# Substitutions in a minibinder against a Halomonas protein

The target is the gamma-butyrobetaine hydroxylase-like N-terminal domain-containing protein from Halomonas.

Target sequence: MTAIANSREHLRHTIAPPDGVHLNRRTREVEIRWPDGRTDRLACLTLRAACACSSCLHAKRSGRLALYDADITVVNAKPFGVSGLQLFFSDGHSRGVFPWAYLRELGGAE

Starting binder: GLSPYQEYVRNPDEIERNLDRAERGAMIEIPLKASPNKKVVLFMGGTWLVDDKGDNIYIRPISAREAIDLINQ

Folding the sequences together gives this model.
């Protein structure tokens, strides 16, 4: 599982998958409905900046500043087993598998 | 285009190859005949219904029984 190796801690804290995920390409949001009734809306730019795949983590550890288009979108989303959601971004980045626990943490950030 | 995670099996003779690929993250997608925008996705123990309506994509978990019913109409 090359793409999710850098999110191992979130995978070890597995939570039940959501009841539904809705990707809206026009509003550039991913909406997640959790089994406890909470609904989170995550901007595609937030998700791109939060990508924790090996390439993204390496760039952050190297001190590189990431530059993303202001209008970046998620062009596709696919379930990744029971563990998380793979996101395909408009900049061609698709290595990011977001564990459900990580997505819930992102939705809870203030 | 297809990613390495977007493979699917439509006939039984492919199952053994796809099981070998599943250790490397293979994804099985089964388009629904009755609903051309919908597919069942089997991947690493997860069973999902994906409804791709262009600008809106809906994804939800389904049971194995529901998946079989949808595939068979």
């Amino acid at each position: 599982m090359t793409a999710i190796a850098n999110s191992r801690e979130h995978l070890r804290h597995t939570i039940a998958p959501p009841d539904g995920v809705h990707l809206n390409r026009r509003t550039r949001e991913v909406e997640i409905r959790w089994p406890d009734g909470r609904t989170d809306r995550l901007a595609c730019l937030t998700l791109r900046a939060a990508c924790a795949c090996s390439s993204c983590l390496h760039a952050k550890r190297s001190g590189r500043l990431a530059l993303y288009d202001a209008d970046i979108t998620v062009v596709n989303a696919k379930p990744f087993g029971v563990s998380g959601l793979q996101l395909f971004f408009s900049d061609g980045h698709s290595r990011g598998v977001f564990p459900w626990a990580y997505l819930r943490e992102l939705g809870g950030a203030e | 285009g297809l990613s390495p995670y977007q493979e699917y099996v439509r006939n039984p003779d492919e199952i053994e190859r796809n099981l070998d690929r599943a250790e490397r993250g293979a994804m099985i997608e089964i388009p629904l005949k009755a609903s051309p925008n919908k597919k069942v996705v089997l991947f690493m123990g997860g069973t999902w219904l994906v409804d791709d309506k262009g600008d809106n994509i809906y994804i939800r978990p389904i049971s194995a029984r529901e998946a079989i019913d949808l595939i068979n109409q």

All structures and binding outcomes here come from computation, not from measurement.

## Y5Q/G46S

Q: The binder's Tyr5, in helix 1, makes no lasting target contact, and its Gly46, in strand 3, grazes target Gly81 and Val82. What do glutamine and serine do in their places?

A: The predicted effect is positive, and this variant becomes the parent, the design that further substitutions build on. Gln5 stays free and Ser46 grazes target Gly81. Binder Met27 replaces Met44 against target Phe80, and binder Trp48 loses its hydrogen bond to Gly81. Neither substitution can be credited alone.

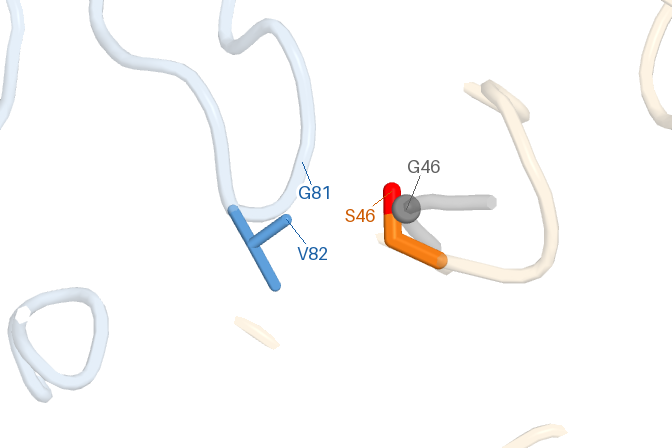
G46S beside target Gly81 and Val82, with the old side chain gray, the new one orange and target residues blue. Each close-up shows one of several predicted models, with close polar atoms joined by dashes; the text counts only contacts that most of the models share.

## M27E

Q: Binder Met27, in a loop, rests against target Lys78 and Phe80. How does glutamate compare?

A: It is expected to hurt and is dropped. Glu27 forms a salt bridge with Lys78 but leaves Phe80, suggesting that the charge pair cannot repay the lost nonpolar packing.

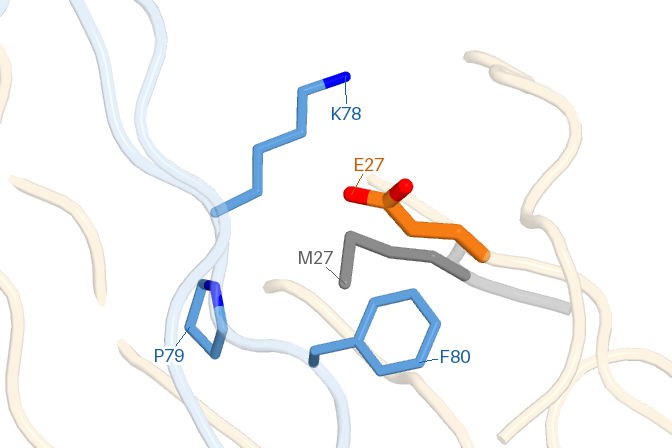
M27E with target Lys78, Pro79 and Phe80.

## W48Y

Q: Binder Trp48, in strand 3, lies against target Pro17, Pro79, Gly81 and Trp100. What happens with tyrosine?

A: The calculation strongly disfavors it, so tryptophan stays. Tyr48 keeps Pro79 and Gly81 and hydrogen-bonds to the Gly81 backbone, but its ring is apparently too small to reach Pro17 and Trp100.

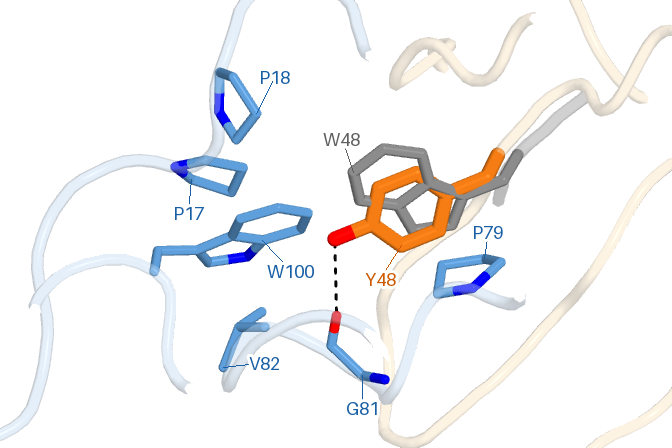
W48Y with target Pro17, Pro79, Gly81 and Trp100.

## W48S

Q: What if serine replaces binder Trp48 against the same target patch?

A: The predicted effect is strongly negative, and the parent stands. No reliable binding arrangement emerges, probably because serine leaves this nonpolar patch uncovered.

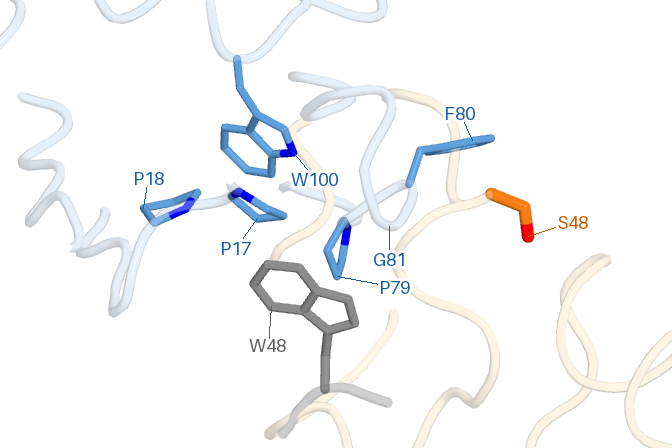
W48S laid onto the parent's pose, with target Pro17, Pro79 and Trp100.

## I59V

Q: Binder Ile59, in strand 4, pairs its backbone with target Val21 and contacts target Ala77 and Pro79. How does the shorter valine fare?

A: The calculation is indifferent, and isoleucine stays. Val59 keeps Val21 and Pro79 but loses Ala77. The binder shifts, bringing helix 1 to target Ser54 and Val97, which may offset the loss.

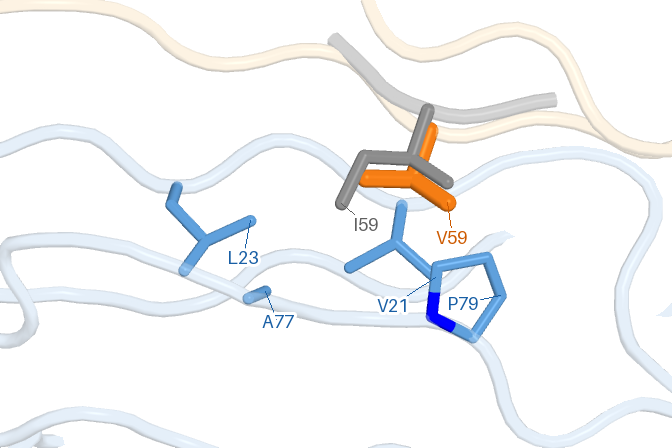
I59V with target Val21, Ala77 and Pro79.

## W48Q

Q: Binder Trp48 spans target Pro17, Pro79, Gly81 and Trp100. What does glutamine do there?

A: It is expected to hurt badly and is discarded. The binder cannot be placed with confidence, which suggests that a longer polar side chain is no replacement for the broad indole ring.

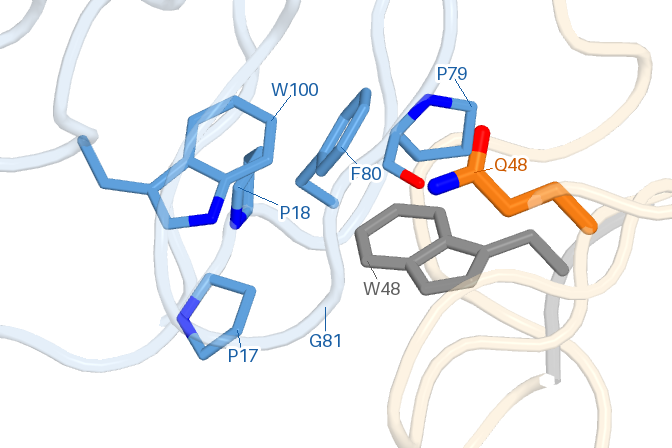
W48Q laid onto the parent's pose, with target Pro17, Pro79 and Trp100.

## P12M

Q: Binder Pro12, in helix 1, has no consistent target partner. What follows from methionine?

A: The calculation favors it, making this the new parent. Met12 meets target Cys53, the binder shifts, and its Pro4 settles against target Ala101, Tyr102 and Glu105. Added nonpolar reach, and perhaps a more regular helix without proline, may help seat helix 1.

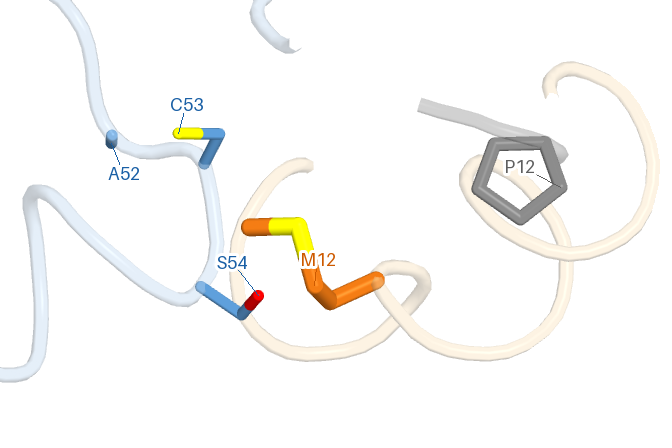
P12M with target Ala52, Cys53 and Ser54, the old binder laid onto the new pose.

## I57M

Q: Binder Ile57, in strand 4, meets target Leu23 through backbone hydrogen bonding and packing. Does methionine change anything?

A: The predicted effect is neutral, and the parent is kept. Met57 preserves both interactions and adds target Ala77, while binder Asp52 gains a salt bridge to target Arg25. Extra contacts need not improve a prediction.

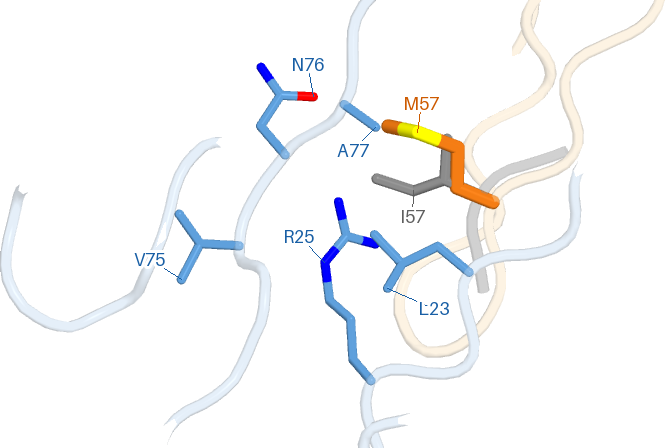
I57M with target Leu23, Arg25 and Ala77.

## R10N

Q: Binder Arg10, in helix 1, has no lasting hold on the target. What does asparagine do?

A: It is expected neither to help nor to hurt, so arginine stays. Asn10 also finds no partner, suggesting that the charge matters little.

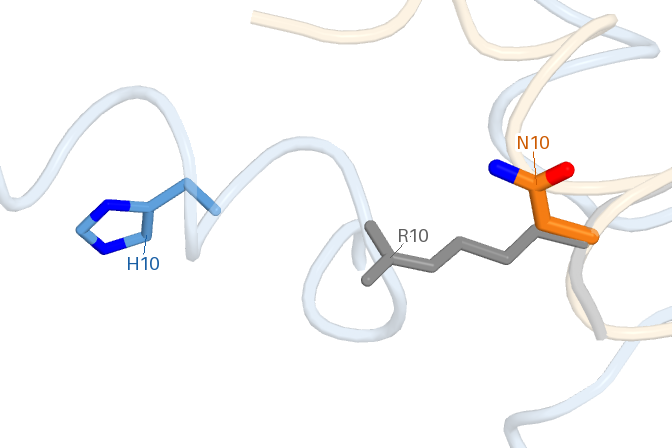
R10N near target His10.

## R10A

Q: What if the same unengaged binder Arg10 is trimmed to alanine?

A: The calculation shows no real preference, and the parent remains. Ala10 makes no stable contact, so size seems unimportant too.

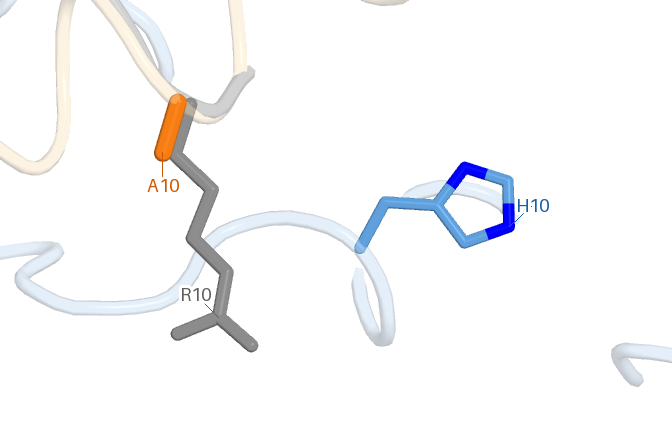
R10A near target His10.

## Q5Y

Q: Binder Gln5 now lies against target Tyr102. What comes of restoring the original tyrosine?

A: This is expected to help and is carried forward. Tyr5 keeps Tyr102 and adds target Ala52. With helix 1 seated, the ring probably finds surface that it could not reach in the starting design.

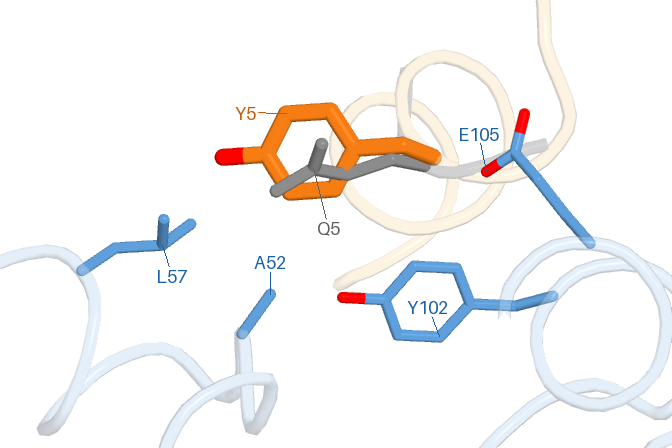
Q5Y with target Ala52 and Tyr102.

## I15L

Q: Binder Ile15, in helix 1, sits against target Val97. How does its isomer leucine compare?

A: The predicted effect is large and negative, so isoleucine stays. Leu15 loses Val97, the binder shifts, and its Pro4 leaves target Ala101, Tyr102 and Glu105. The fit seems to depend on where the side chain branches.

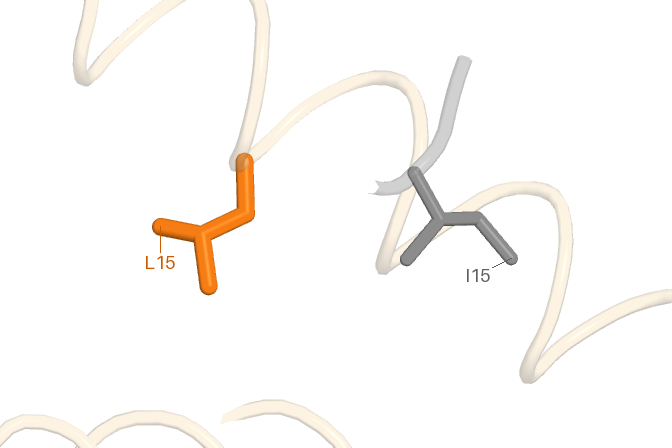
I15L, with the old binder laid onto the new pose.

## I57L/I59V

Q: Binder Ile57 contacts target Leu23, and binder Ile59 contacts target Val21, Ala77 and Pro79. What do leucine and valine do together?

A: Little change is predicted, and neither is adopted. Leu57 adds target Asn76 and Ala77, while Val59 gives up Ala77. Both keep their backbone hydrogen bonds, which may explain the tolerance.

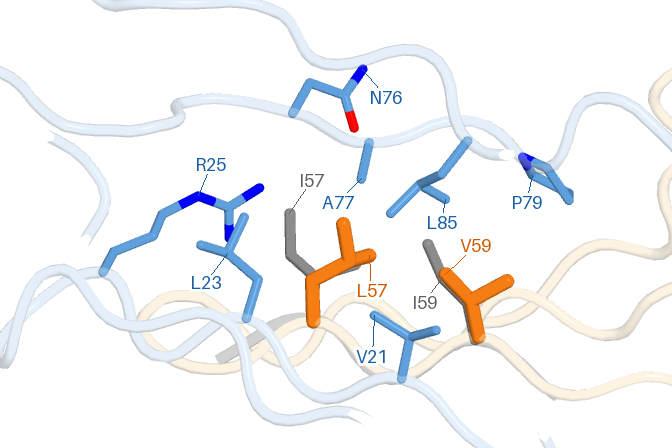
I57L/I59V with target Val21, Leu23, Asn76, Ala77 and Pro79.

## E7I/E16R

Q: In the binder's helix 1, Glu7 has no regular partner, while Glu16 rests on target Ser54 and hydrogen-bonds to its side chain and backbone. What happens with isoleucine and arginine?

A: The calculation disfavors the pair, which is dropped. Neither new residue engages the target, the pose shifts, and binder Pro4 loses its contacts. Losing Ser54 is a plausible cause, though this variant cannot separate the substitutions.

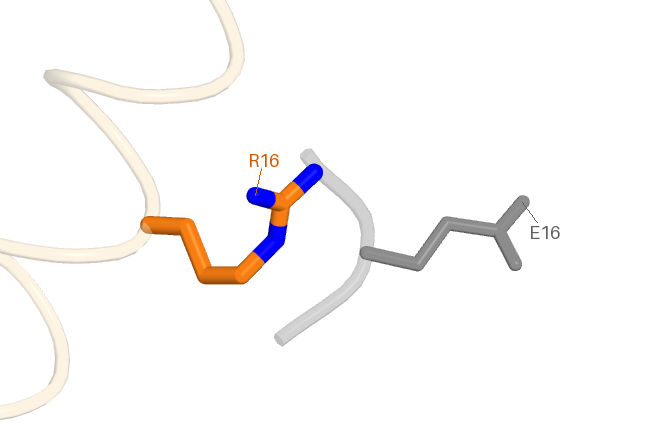
E16R from the paired variant, with the old binder laid onto the new pose.

## E7D/Y8F

Q: Beside the binder's free Glu7, its Tyr8 contacts target Ala52, Val97, Pro99 and Tyr102 and hydrogen-bonds to the Val97 backbone. How do aspartate and phenylalanine fare?

A: Together they are expected to hurt, and the parent stands. Asp7 grazes target Leu11, Phe8 retains only Ala52, and binder Pro4 and Leu19 lose some packing. The tyrosine hydroxyl may position the ring, although aspartate, a poorer helix former, could also contribute.

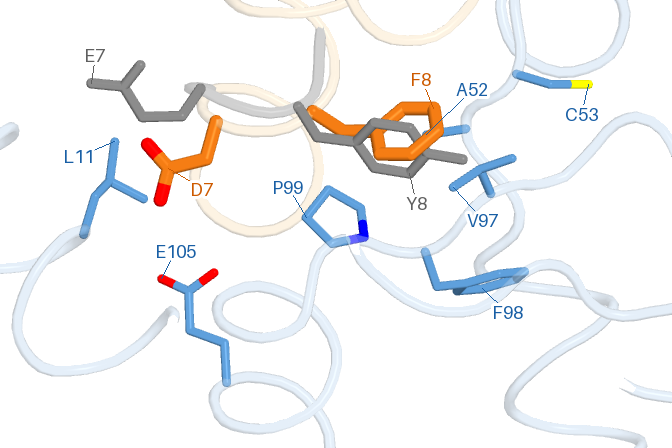
E7D/Y8F with target Leu11, Ala52, Val97 and Pro99.

## R10K

Q: Binder Arg10 brushes target Ser7 in this parent. What does lysine do?

A: The predicted effect is negligible, and arginine is retained. Lys10 has no lasting contact, consistent with a peripheral position. A new salt bridge between binder Glu29 and target Lys78 brings no evident gain.

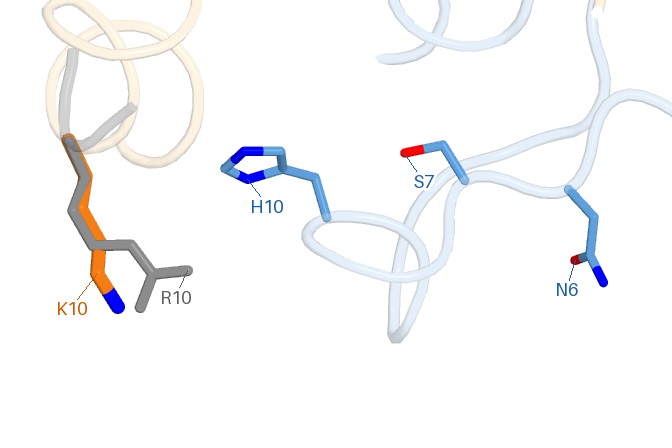
R10K near target Asn6, Ser7 and His10.

## E16R

Q: Binder Glu16 hydrogen-bonds to target Ser54. What does arginine do as the only substitution?

A: Its predicted effect is negative, so glutamate stays. Arg16 loses Ser54, the pose shifts, and binder Pro4 again lifts away. This substitution alone is enough to incur a penalty, probably because arginine cannot accept hydrogen bonds as the carboxylate does.

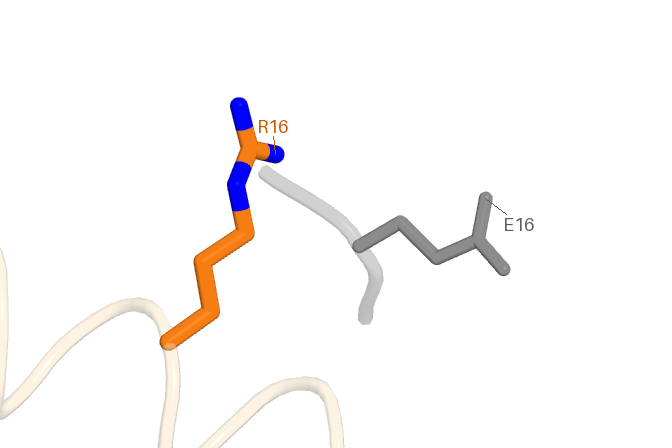
E16R alone, with the old binder laid onto the new pose.

## What this target wants from a binder

The best design carries P12M/G46S, with position 5 back at tyrosine. The calculation strongly favors it over the start, and its interface is confidently predicted.

Final binder: GLSPYQEYVRNMDEIERNLDRAERGAMIEIPLKASPNKKVVLFMGSTWLVDDKGDNIYIRPISAREAIDLINQ

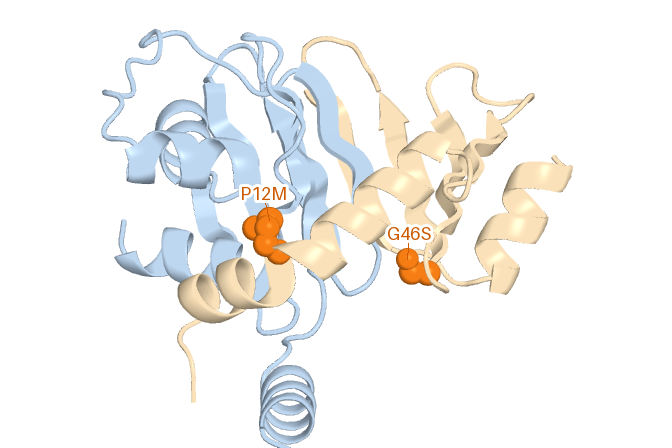
The final complex, with the target pale blue, the binder pale orange and the P12M/G46S side chains as orange spheres.

On the binder's sheet, the predictions favor Trp48 covering target Pro17, Pro79, Gly81 and Trp100. Binder positions 57 and 59 pair their backbones with target Leu23 and Val21 and accept the nonpolar alternatives tried. In the binder's loop, nonpolar Met27 is preferred against target Lys78 and Phe80.

Along the binder's helix 1, they favor aromatic Tyr5 against target Ala52 and Tyr102, Met12 against target Cys53, beta-branched Ile15 against target Val97, and hydrogen-bonding Glu16 at target Ser54. Binder Tyr8 and Ser46 also appear worth keeping, though neither position was varied alone. Binder Leu19 packs against target Phe80 and Val97, and binder Asp20 and Glu23 form salt bridges with target Arg95, but these positions are untested.

The predictions argue against shrinking the binder's Trp48, swapping its Ile15 for leucine, reversing the charge of its Glu16 or making its Met27 acidic. Binder position 10 tolerates every replacement tried, with no expected gain.